A minibinder for an endolysin, substitution by substitution

The starting design was a 68-residue minibinder of four helices, rich in lysine and arginine, with no reliably defined position on its target. That target was an endolysin, a type of enzyme that bacteriophages use to break down bacterial cell walls.

Target sequence: MSNRNISNNGIKFTAAFEGFRGTAYKATKNEKYFTIGYGHYGADVKEGQKITEGQGLLLLHKDMAKAVAAVDAVAHPTLNQSQFDAMCDLVYNAGAGVIAASTGTGQALRKGDVATLRNKLTQFHYQNGKSLLGLRRRAAGRVALFDGMLWQQAEAIGRGAK

Starting binder sequence: MSEFEKRRTVRQALARIFAGGSETLEKAKKKLKEMGYKNLEKKKKIAIKALHEGVFFRDVFRSFLKNK

Backbone model:
């Protein structure tokens, strides 16, 4: 029975693109709860709360658990850790629907067709025939992560993409 | 669905609208309309311009939540 999880390298990549806020804040007018860390939002966040990056990563781990479980449920066992991590970032960012059995990405993931998976990851920035800079950057970084790079290099590659 | 899950669902739908291929686009639009978000094409054009200028997706999402 599979019990794979996102690695420390993988979650730090996601954290880098989510961005850190160490002091509780409200993201929009009239939000019910505060946000803190790497986008953690909920009743457990108190006004004035401060956390470290390490505490933020623990919250991100919890917040990513559903995405990680969705990938693990269908990912071919031959995916290496870096490939698994990149799929977790994709699903956390875009939702489990992008790996549904009806999608090319989801089919490649189930078959362990890593070449097709990599190609699909390069395409998660296209909209109306023109790619968007911010989406190109996270997608480029995610491909570098998929290829086995450390999160620092993957983030740098992503942020440098044009 | 918890408030965290609702917010996460909106964020994921936006990621698919701005980054996803055609196979997921219409489902994401439908989900946002069901959650009460309006003027999606106008908001998409504004968001695309901001993303093109280098604004991070998190900040685009935050602006979207503000202007349901």
């Amino acid at each position: 029975m599979s019990n794979r999880n996102i690695s420390n390298n993988g979650i730090k990549f996601t954290a880098a693109f989510e961005g850190f806020r160490g002091t509780a804040y409200k993201a929009t007018k009239n939000e019910k709860y505060f946000t803190i860390g790497y986008g953690h939002y909920g009743a457990d966040v108190k006004e004035g709360q401060k956390i470290t990056e390490g505490q933020g990563l623990l919250l991100l781990h919890k917040d990513m658990a559903k995405a990680v479980a969705a990938v693990d449920a269908v990912a071919h066992p031959t995916l290496n850790q870096s490939q698994f991590d990149a799929m977790c970032d994709l699903v956390y960012n875009a939702g489990a629907g992008v790996i549904a059995a009806s999608t090319g990405t989801g089919q490649a993931l189930r078959k362990g067709d890593v070449a097709t998976l990599r190609n699909k990851l390069t395409q998660f920035h296209y909209q109306n025939g023109k790619s968007l800079l911010g989406l190109r950057r996270r997608a480029a970084g995610r491909v570098a992560l998929f290829d086995g790079m450390l999160w620092q290099q993957a983030e740098a590659i992503g942020r440098g993409a044009k | 669905m918890s408030e965290f899950e609702k917010r996460r669902t909106v964020r994921q739908a936006l990621a698919r609208i701005f980054a996803g291929g055609s196979e997921t686009l219409e489902k994401a639009k439908k989900k946002l309309k069901e959650m009460g978000y309006k003027n999606l094409e106008k908001k998409k054009k504004i968001a695309i311009k901001a993303l093109h200028e280098g604004v991070f997706f998190r900040d685009v999402f935050r602006s979207f939540l503000k202007n349901k």

Nothing here was measured; all structures and outcomes were computed. Each round changed the current lead, meaning the best design up to that point, and was judged against it.

Round 1. The bottom line on H52E was poorer predicted binding. The substitution put a negative charge in the binder's third helix. Neither version had a dependable placement on the target, so contacts could not explain the drop.

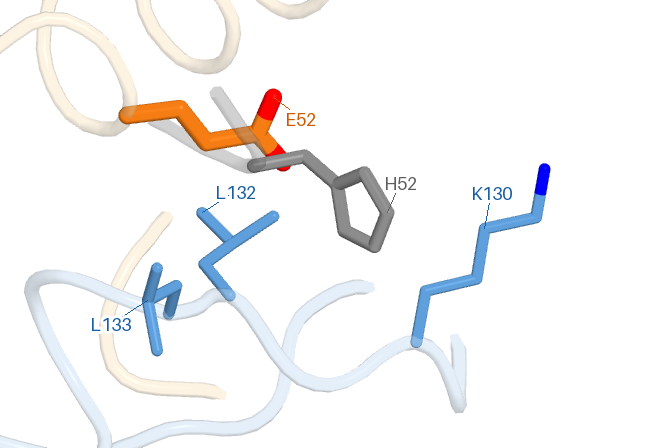
H52E beside target Lys130, Leu132 and Leu133, with the old side chain gray, the new one orange and target residues blue. The close-ups each come from a single predicted structure, whose polar contacts are dashed; only those that persist from model to model count as bonds in the text.

Round 2. The E5F and A19L variant was predicted to leave the binder less able to bind the target. Both substitutions added hydrophobic bulk, in the first helix and the following loop respectively. The binder still found no definite position, and the two effects could not be separated.

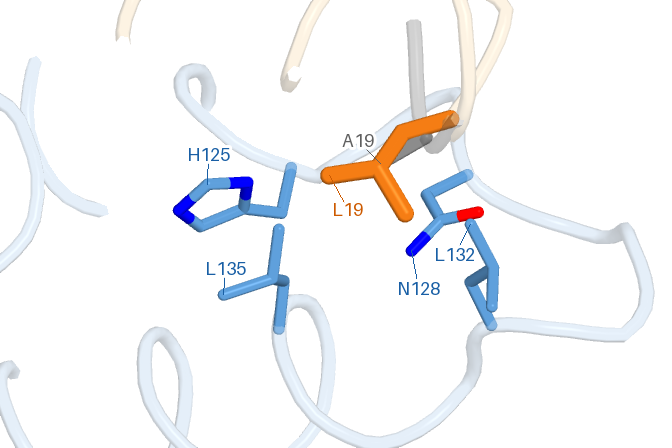
A19L near target His125, Asn128, Leu132 and Leu135, with the old binder laid onto the new pose.

Round 3. With E5L, Q12A and L65F, the computed affinity seemed lower than the current lead's. The first helix lost polar side chains and the fourth gained an aromatic ring. The placement remained uncertain, leaving the cause open.

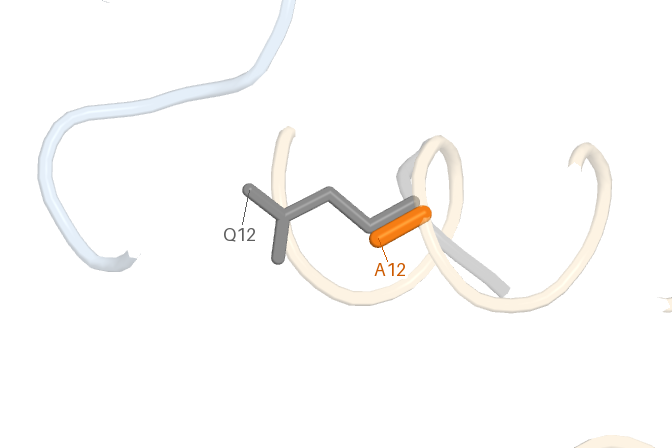
Q12A, with the old binder laid onto the new pose and no target residue close enough to draw.

Round 4. With E3M, R8D and A19W in place, the binder underperformed the current lead in the predictions. The first helix lost one negative charge and had a positive one reversed, while the loop gained a large indole ring. There were no trustworthy contacts to interpret.

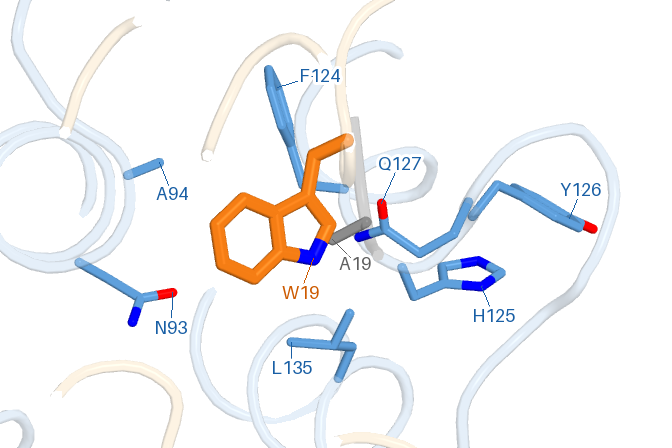
A19W among target residues including Ala94, Phe124, His125 and Tyr126.

Round 5. With Q12A, A19F and L51S, the design ranked below the current lead in expected binding. These removed an amide, enlarged a loop residue and made a third-helix position small and polar. Again no clear binding arrangement emerged, and the starting design remained the lead.

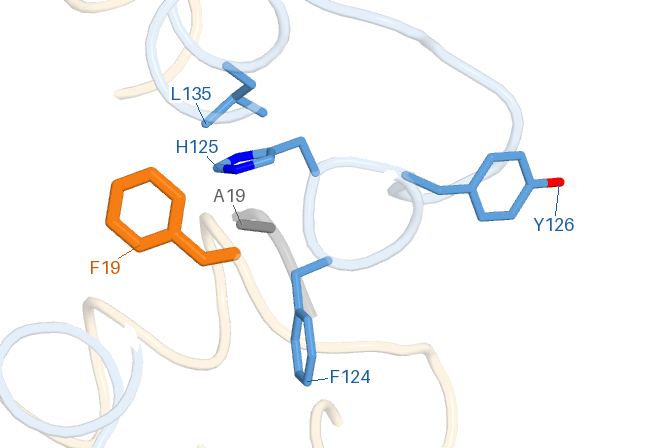
A19F beside target Phe124, His125, Tyr126 and Leu135.

Round 6. Modelling R62E suggested far better binding to the target. The previously unplaced binder now took a well-defined position, with Glu62 in its fourth helix hydrogen bonding to target Tyr25 and resting against target Ala27. A carboxylate is a good acceptor for a tyrosine hydroxyl, and reversing the charge may also have eased repulsion between this very basic binder and nearby target Arg21. R62E was carried forward.

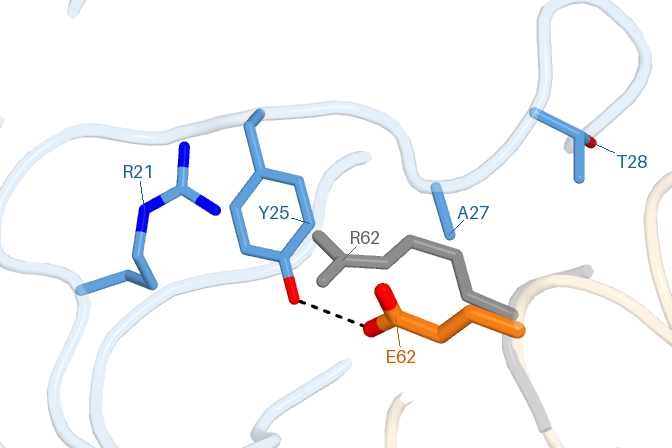
R62E with target Arg21, Tyr25, Ala27 and Thr28.

Round 7. The bottom line on R11F, A19N and F56D was much poorer predicted binding. In the lead, binder Arg11 formed a salt bridge with target Glu18, despite lying near the like-charged target Arg138. Binder Ala19 sat against target Phe124, and binder Phe56 only grazed target Arg137 and Arg159. The variant lost its defined position. Removing the salt bridge was a plausible cause, though no substitution was isolated.

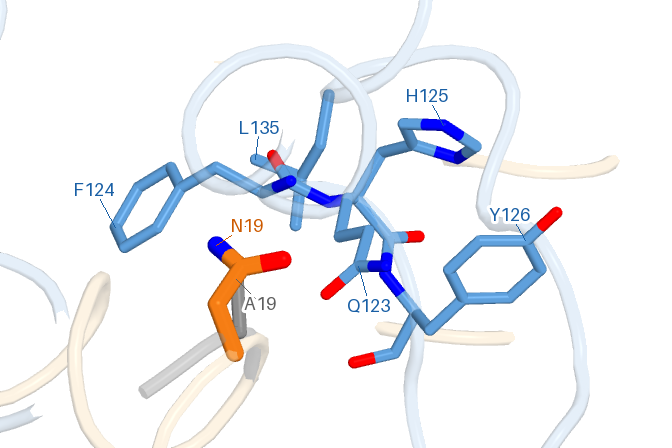
A19N near target Phe124, His125 and Tyr126, with the variant laid onto the earlier design's pose.

Round 8. The Q12L and A19N variant was expected to be far less able to bind the target. Binder Gln12 had hydrogen bonded to the backbone of target Tyr92 and lain against target Ala94 and Gly95. A leucine side chain cannot make that bond, and a polar Asn19 might suit the ring of target Phe124 less well than alanine. Either could explain why the variant could not be placed reliably.

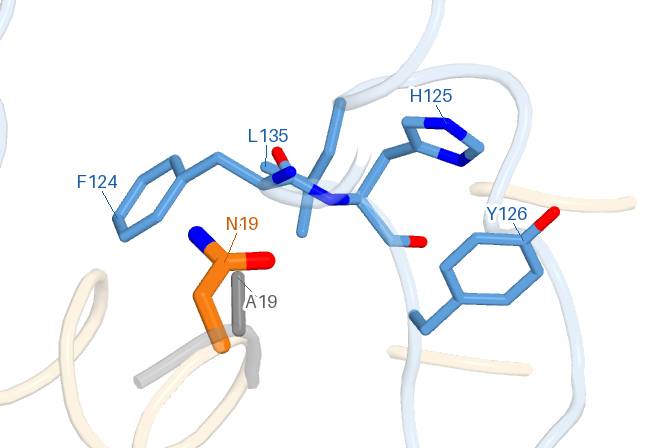
A19N by target Phe124, His125, Tyr126 and Leu135, with the variant overlaid on the earlier pose.

Round 9. The L51I variant's modelled affinity appeared much lower than the current lead's. Binder Leu51 had nestled against target Leu132, Gly134 and Leu135, its backbone hydrogen bonding to those of target Leu133 and Gly134. Ile51 kept only the contact with Leu132. Farther away, binder Arg8 lost its hydrogen bond to the backbone of target Tyr92, and binder Ala15 and Ala19 came off target Ala94 and Phe124. Isoleucine branches closer to the backbone than leucine, which may have obstructed the close approach of the main chains and shifted the whole binder.

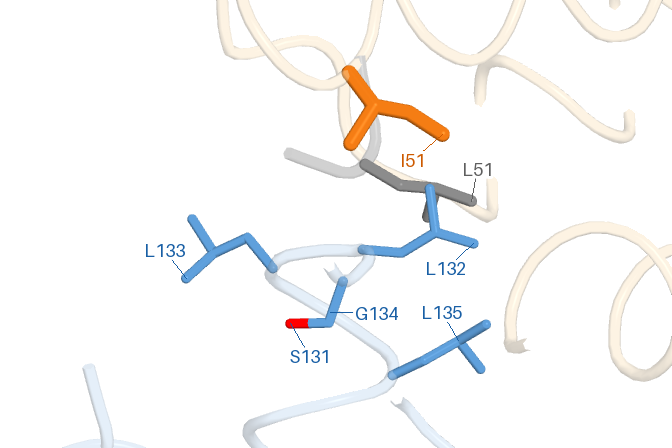
L51I against the target stretch from Ser131 to Leu135.

Round 10. With F4Y, E5W and E23F in place, the binder was predicted to fall far short of the current lead. Binder Phe4 had fitted against target Tyr41, Asp63 and Tyr92, while binder Glu5 brushed target Lys66 and binder Glu23 leaned on target Thr103. The variant had no settled position. An added hydroxyl might have crowded the Phe4 site, or losing two acids might have left the binder too positive.

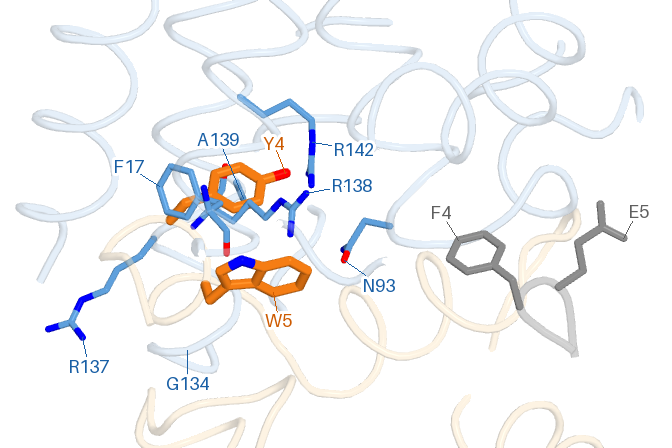
F4Y and E5W, with the variant laid onto the earlier pose and target residues including Phe17, Asn93, Arg137 and Arg138.

Round 11. With R7Q and E62F, the design ranked far below the current lead in computed binding. Binder Arg7 had formed a salt bridge with target Glu31 and lain along target Tyr41. Glutamine lacks the charge for that bridge, and phenylalanine at binder position 62 cannot reproduce the hydrogen bond to target Tyr25. The placement became uncertain, and either substitution could have been responsible.

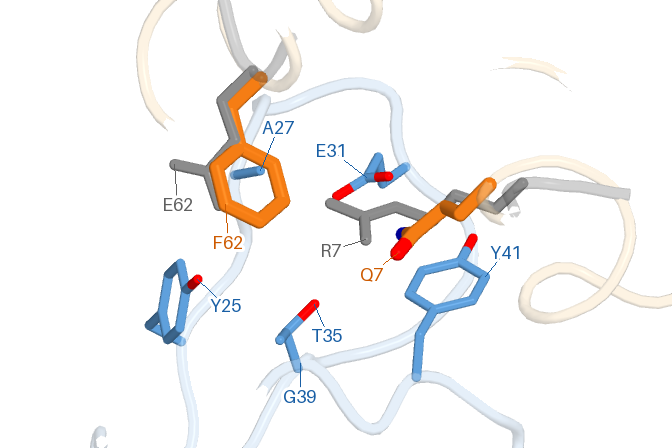
R7Q and E62F near target Tyr25, Ala27, Glu31 and Tyr41, with the variant overlaid on the earlier pose.

Round 12. Modelling Q12N suggested much poorer binding. Asparagine keeps the amide of binder Gln12 but is one methylene shorter, and this alone cost the binder its defined position. The likely reason was reach, with glutamine's length needed to bring the amide to the backbone of target Tyr92.

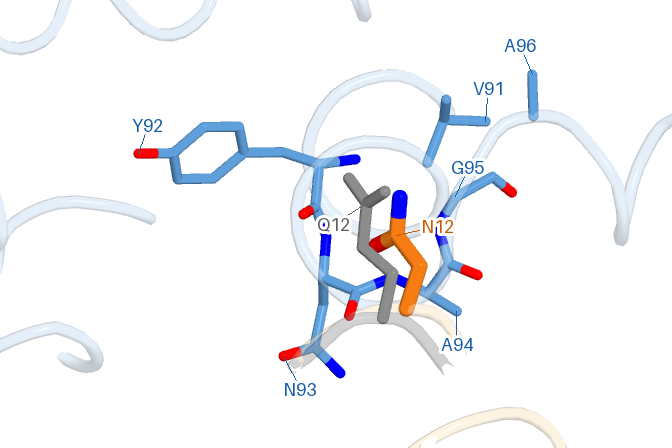
Q12N beside target Val91 through Ala96, with the variant laid onto the earlier pose.

Round 13. For G54W and E62P, the bottom line was far weaker predicted binding. The backbone of binder Gly54 had hydrogen bonded to target Arg137, and binder Glu62 had met target Tyr25 and Ala27. The variant could not be positioned with confidence. Tryptophan may have resisted a loop shape that glycine allowed, while proline removed the acid and could have distorted the fourth helix.

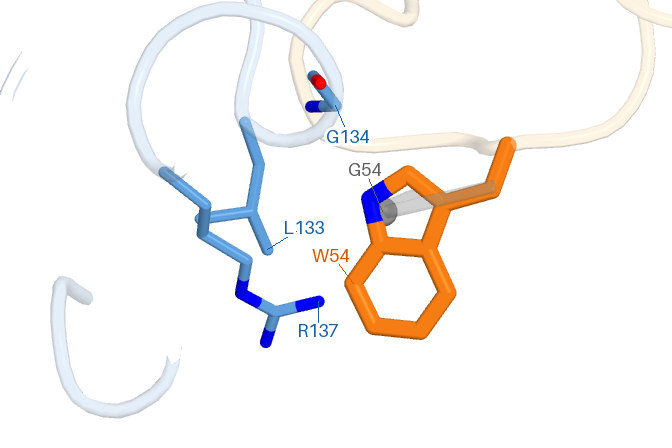
G54W near target Leu133, Gly134 and Arg137, with the variant overlaid on the earlier pose.

Round 14. The E5N variant was computed to leave the binder much less able to bind the target. Binder Glu5 had made only glancing contact with target Lys66, yet with asparagine the binder had no reliable placement. Lost negative charge may have mattered, but the contacts did not explain so large an effect.

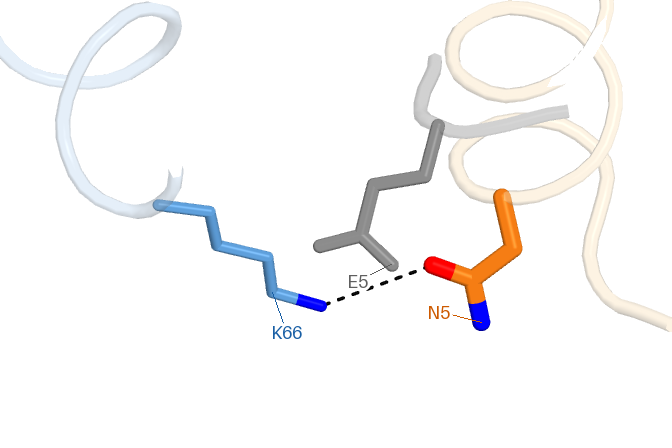
E5N beside target Lys66.

Round 15. The predicted affinity of H52E, now made alongside Glu62, seemed far lower than the current lead's. Binder His52 had rested against target Lys130. Although glutamate can pair with lysine, the variant lost its defined position, for reasons the contacts did not reveal.

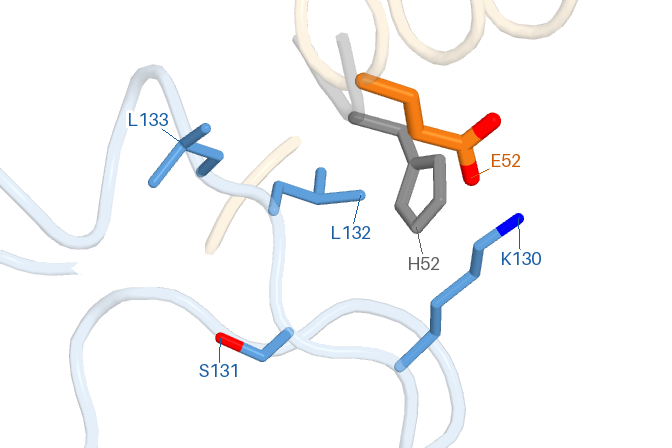
H52E near target Lys130 through Leu133, with the variant laid onto the earlier pose.

Round 16. With F4M and F56E in place, the binder outperformed the current lead in predicted binding. Where binder Phe56 had merely skimmed target Arg137 and Arg159, Glu56 made a salt bridge with Arg137. Binder Met4 kept the contact with target Tyr41 but gave up target Asp63 and Tyr92, and binder Arg8 lost its salt bridge to target Glu18 and its bond to the Tyr92 backbone. Elsewhere, binder Ala19 reached target His125, and binder Glu23 hydrogen bonded to the backbone of target Gly104. An acid facing a basic patch plausibly outweighed the losses, though neither substitution was tried alone. Both were carried forward.

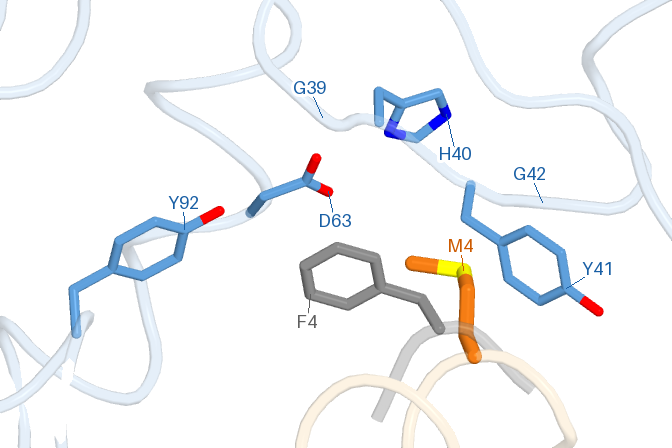
F4M among target residues including His40, Tyr41, Asp63 and Tyr92.

Round 17. With H52E added to this new lead, the binder ranked below it in expected binding. Binder His52 had touched target Lys130 and hydrogen bonded to the backbone of target Ser131. Glu52 lay against target Lys130 and Leu132 and formed a salt bridge with the lysine, but lost the backbone bond. A bridge to a flexible lysine often gains little, and this one perhaps did not repay the loss of histidine.

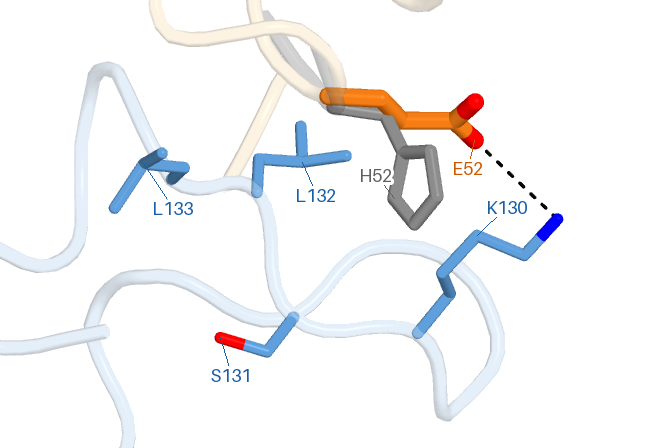
H52E with target Lys130, Ser131, Leu132 and Leu133.

Round 18. Modelling M4F, F18L and H52E together suggested far better binding. The restored binder Phe4 fitted against target His40, Tyr41, Asp63 and Tyr92, where methionine had reached only Tyr41. Binder Arg8 regained its links to target Glu18 and the Tyr92 backbone, and binder Gln12 added a hydrogen bond to the backbone of target Val91. Binder Phe18 had only brushed target Tyr126, Gln127, Leu132 and Leu135, whereas the backbone of Leu18 hydrogen bonded to Gln127, perhaps because the smaller side chain allowed a closer approach. Binder Glu52 touched target Leu132, giving up histidine's contacts with target Lys130 and Ser131. Binder Arg58 no longer sat close to the like-charged target Arg21, and binder Glu62 lost its bond to target Tyr25. Since H52E alone had always ranked lower, the gain probably came from one or both of the other substitutions, or from the combination. All three were kept.

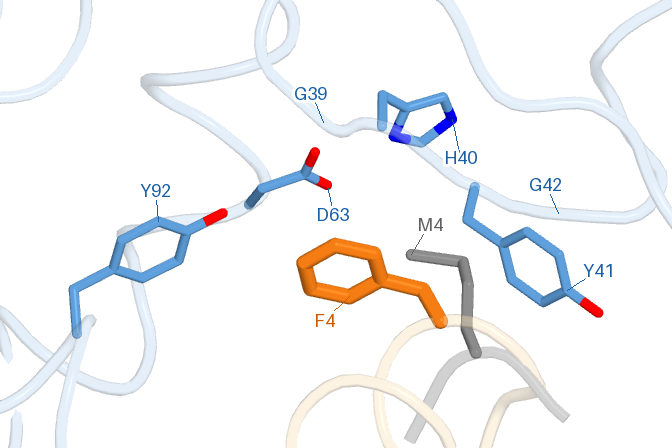
M4F among target residues including His40, Tyr41, Asp63 and Tyr92.

The round 18 design was the best overall, with a confidently modelled interface and far better predicted binding than the start. It differed from the start by F18L, H52E, F56E and R62E.

Final binder sequence: MSEFEKRRTVRQALARILAGGSETLEKAKKKLKEMGYKNLEKKKKIAIKALEEGVEFRDVFESFLKNK

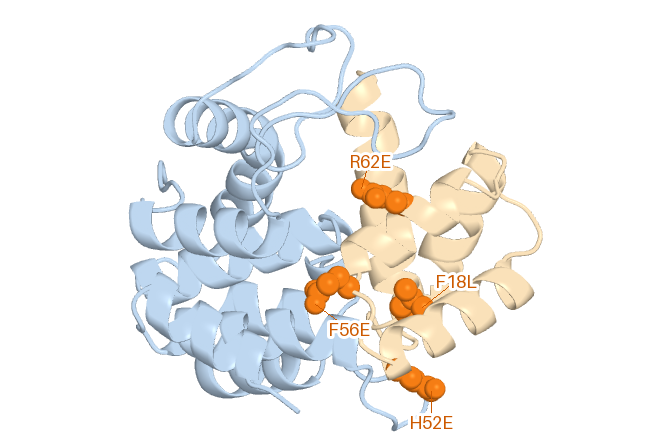
The whole final complex, with the target pale blue, the binder pale orange and side chains that differ from the start as orange spheres.

Along the binder's first helix, the predictions favored a phenylalanine at position 4 against target Tyr41 and Tyr92, and the long amide of Gln12 reaching the target backbone at Val91 and Tyr92. The best design also paired binder Arg7 with target Glu31 and binder Arg8 and Arg11 with target Glu18, although these arginines were never changed alone. The small binder residues Ala15 and Ala19 lay against target Ala94 and Phe124, and the binder backbone at Ile17 and Leu18 met target Gln127.

Further along the binder, the predictions favored Leu51 against target Leu132 through Leu135, with binder Gly54 and an acidic residue 56 facing target Arg137. They strongly preferred glutamate to arginine at binder position 62, perhaps more for its charge than for its hydrogen bond, which the best design lacked. They argued against shortening binder Gln12, branching position 51 near the backbone, replacing Glu5 with asparagine, or making H52E on its own. Overall, the modelled target preferred a binder with complementary charges and side chains shaped to let the two backbones come close.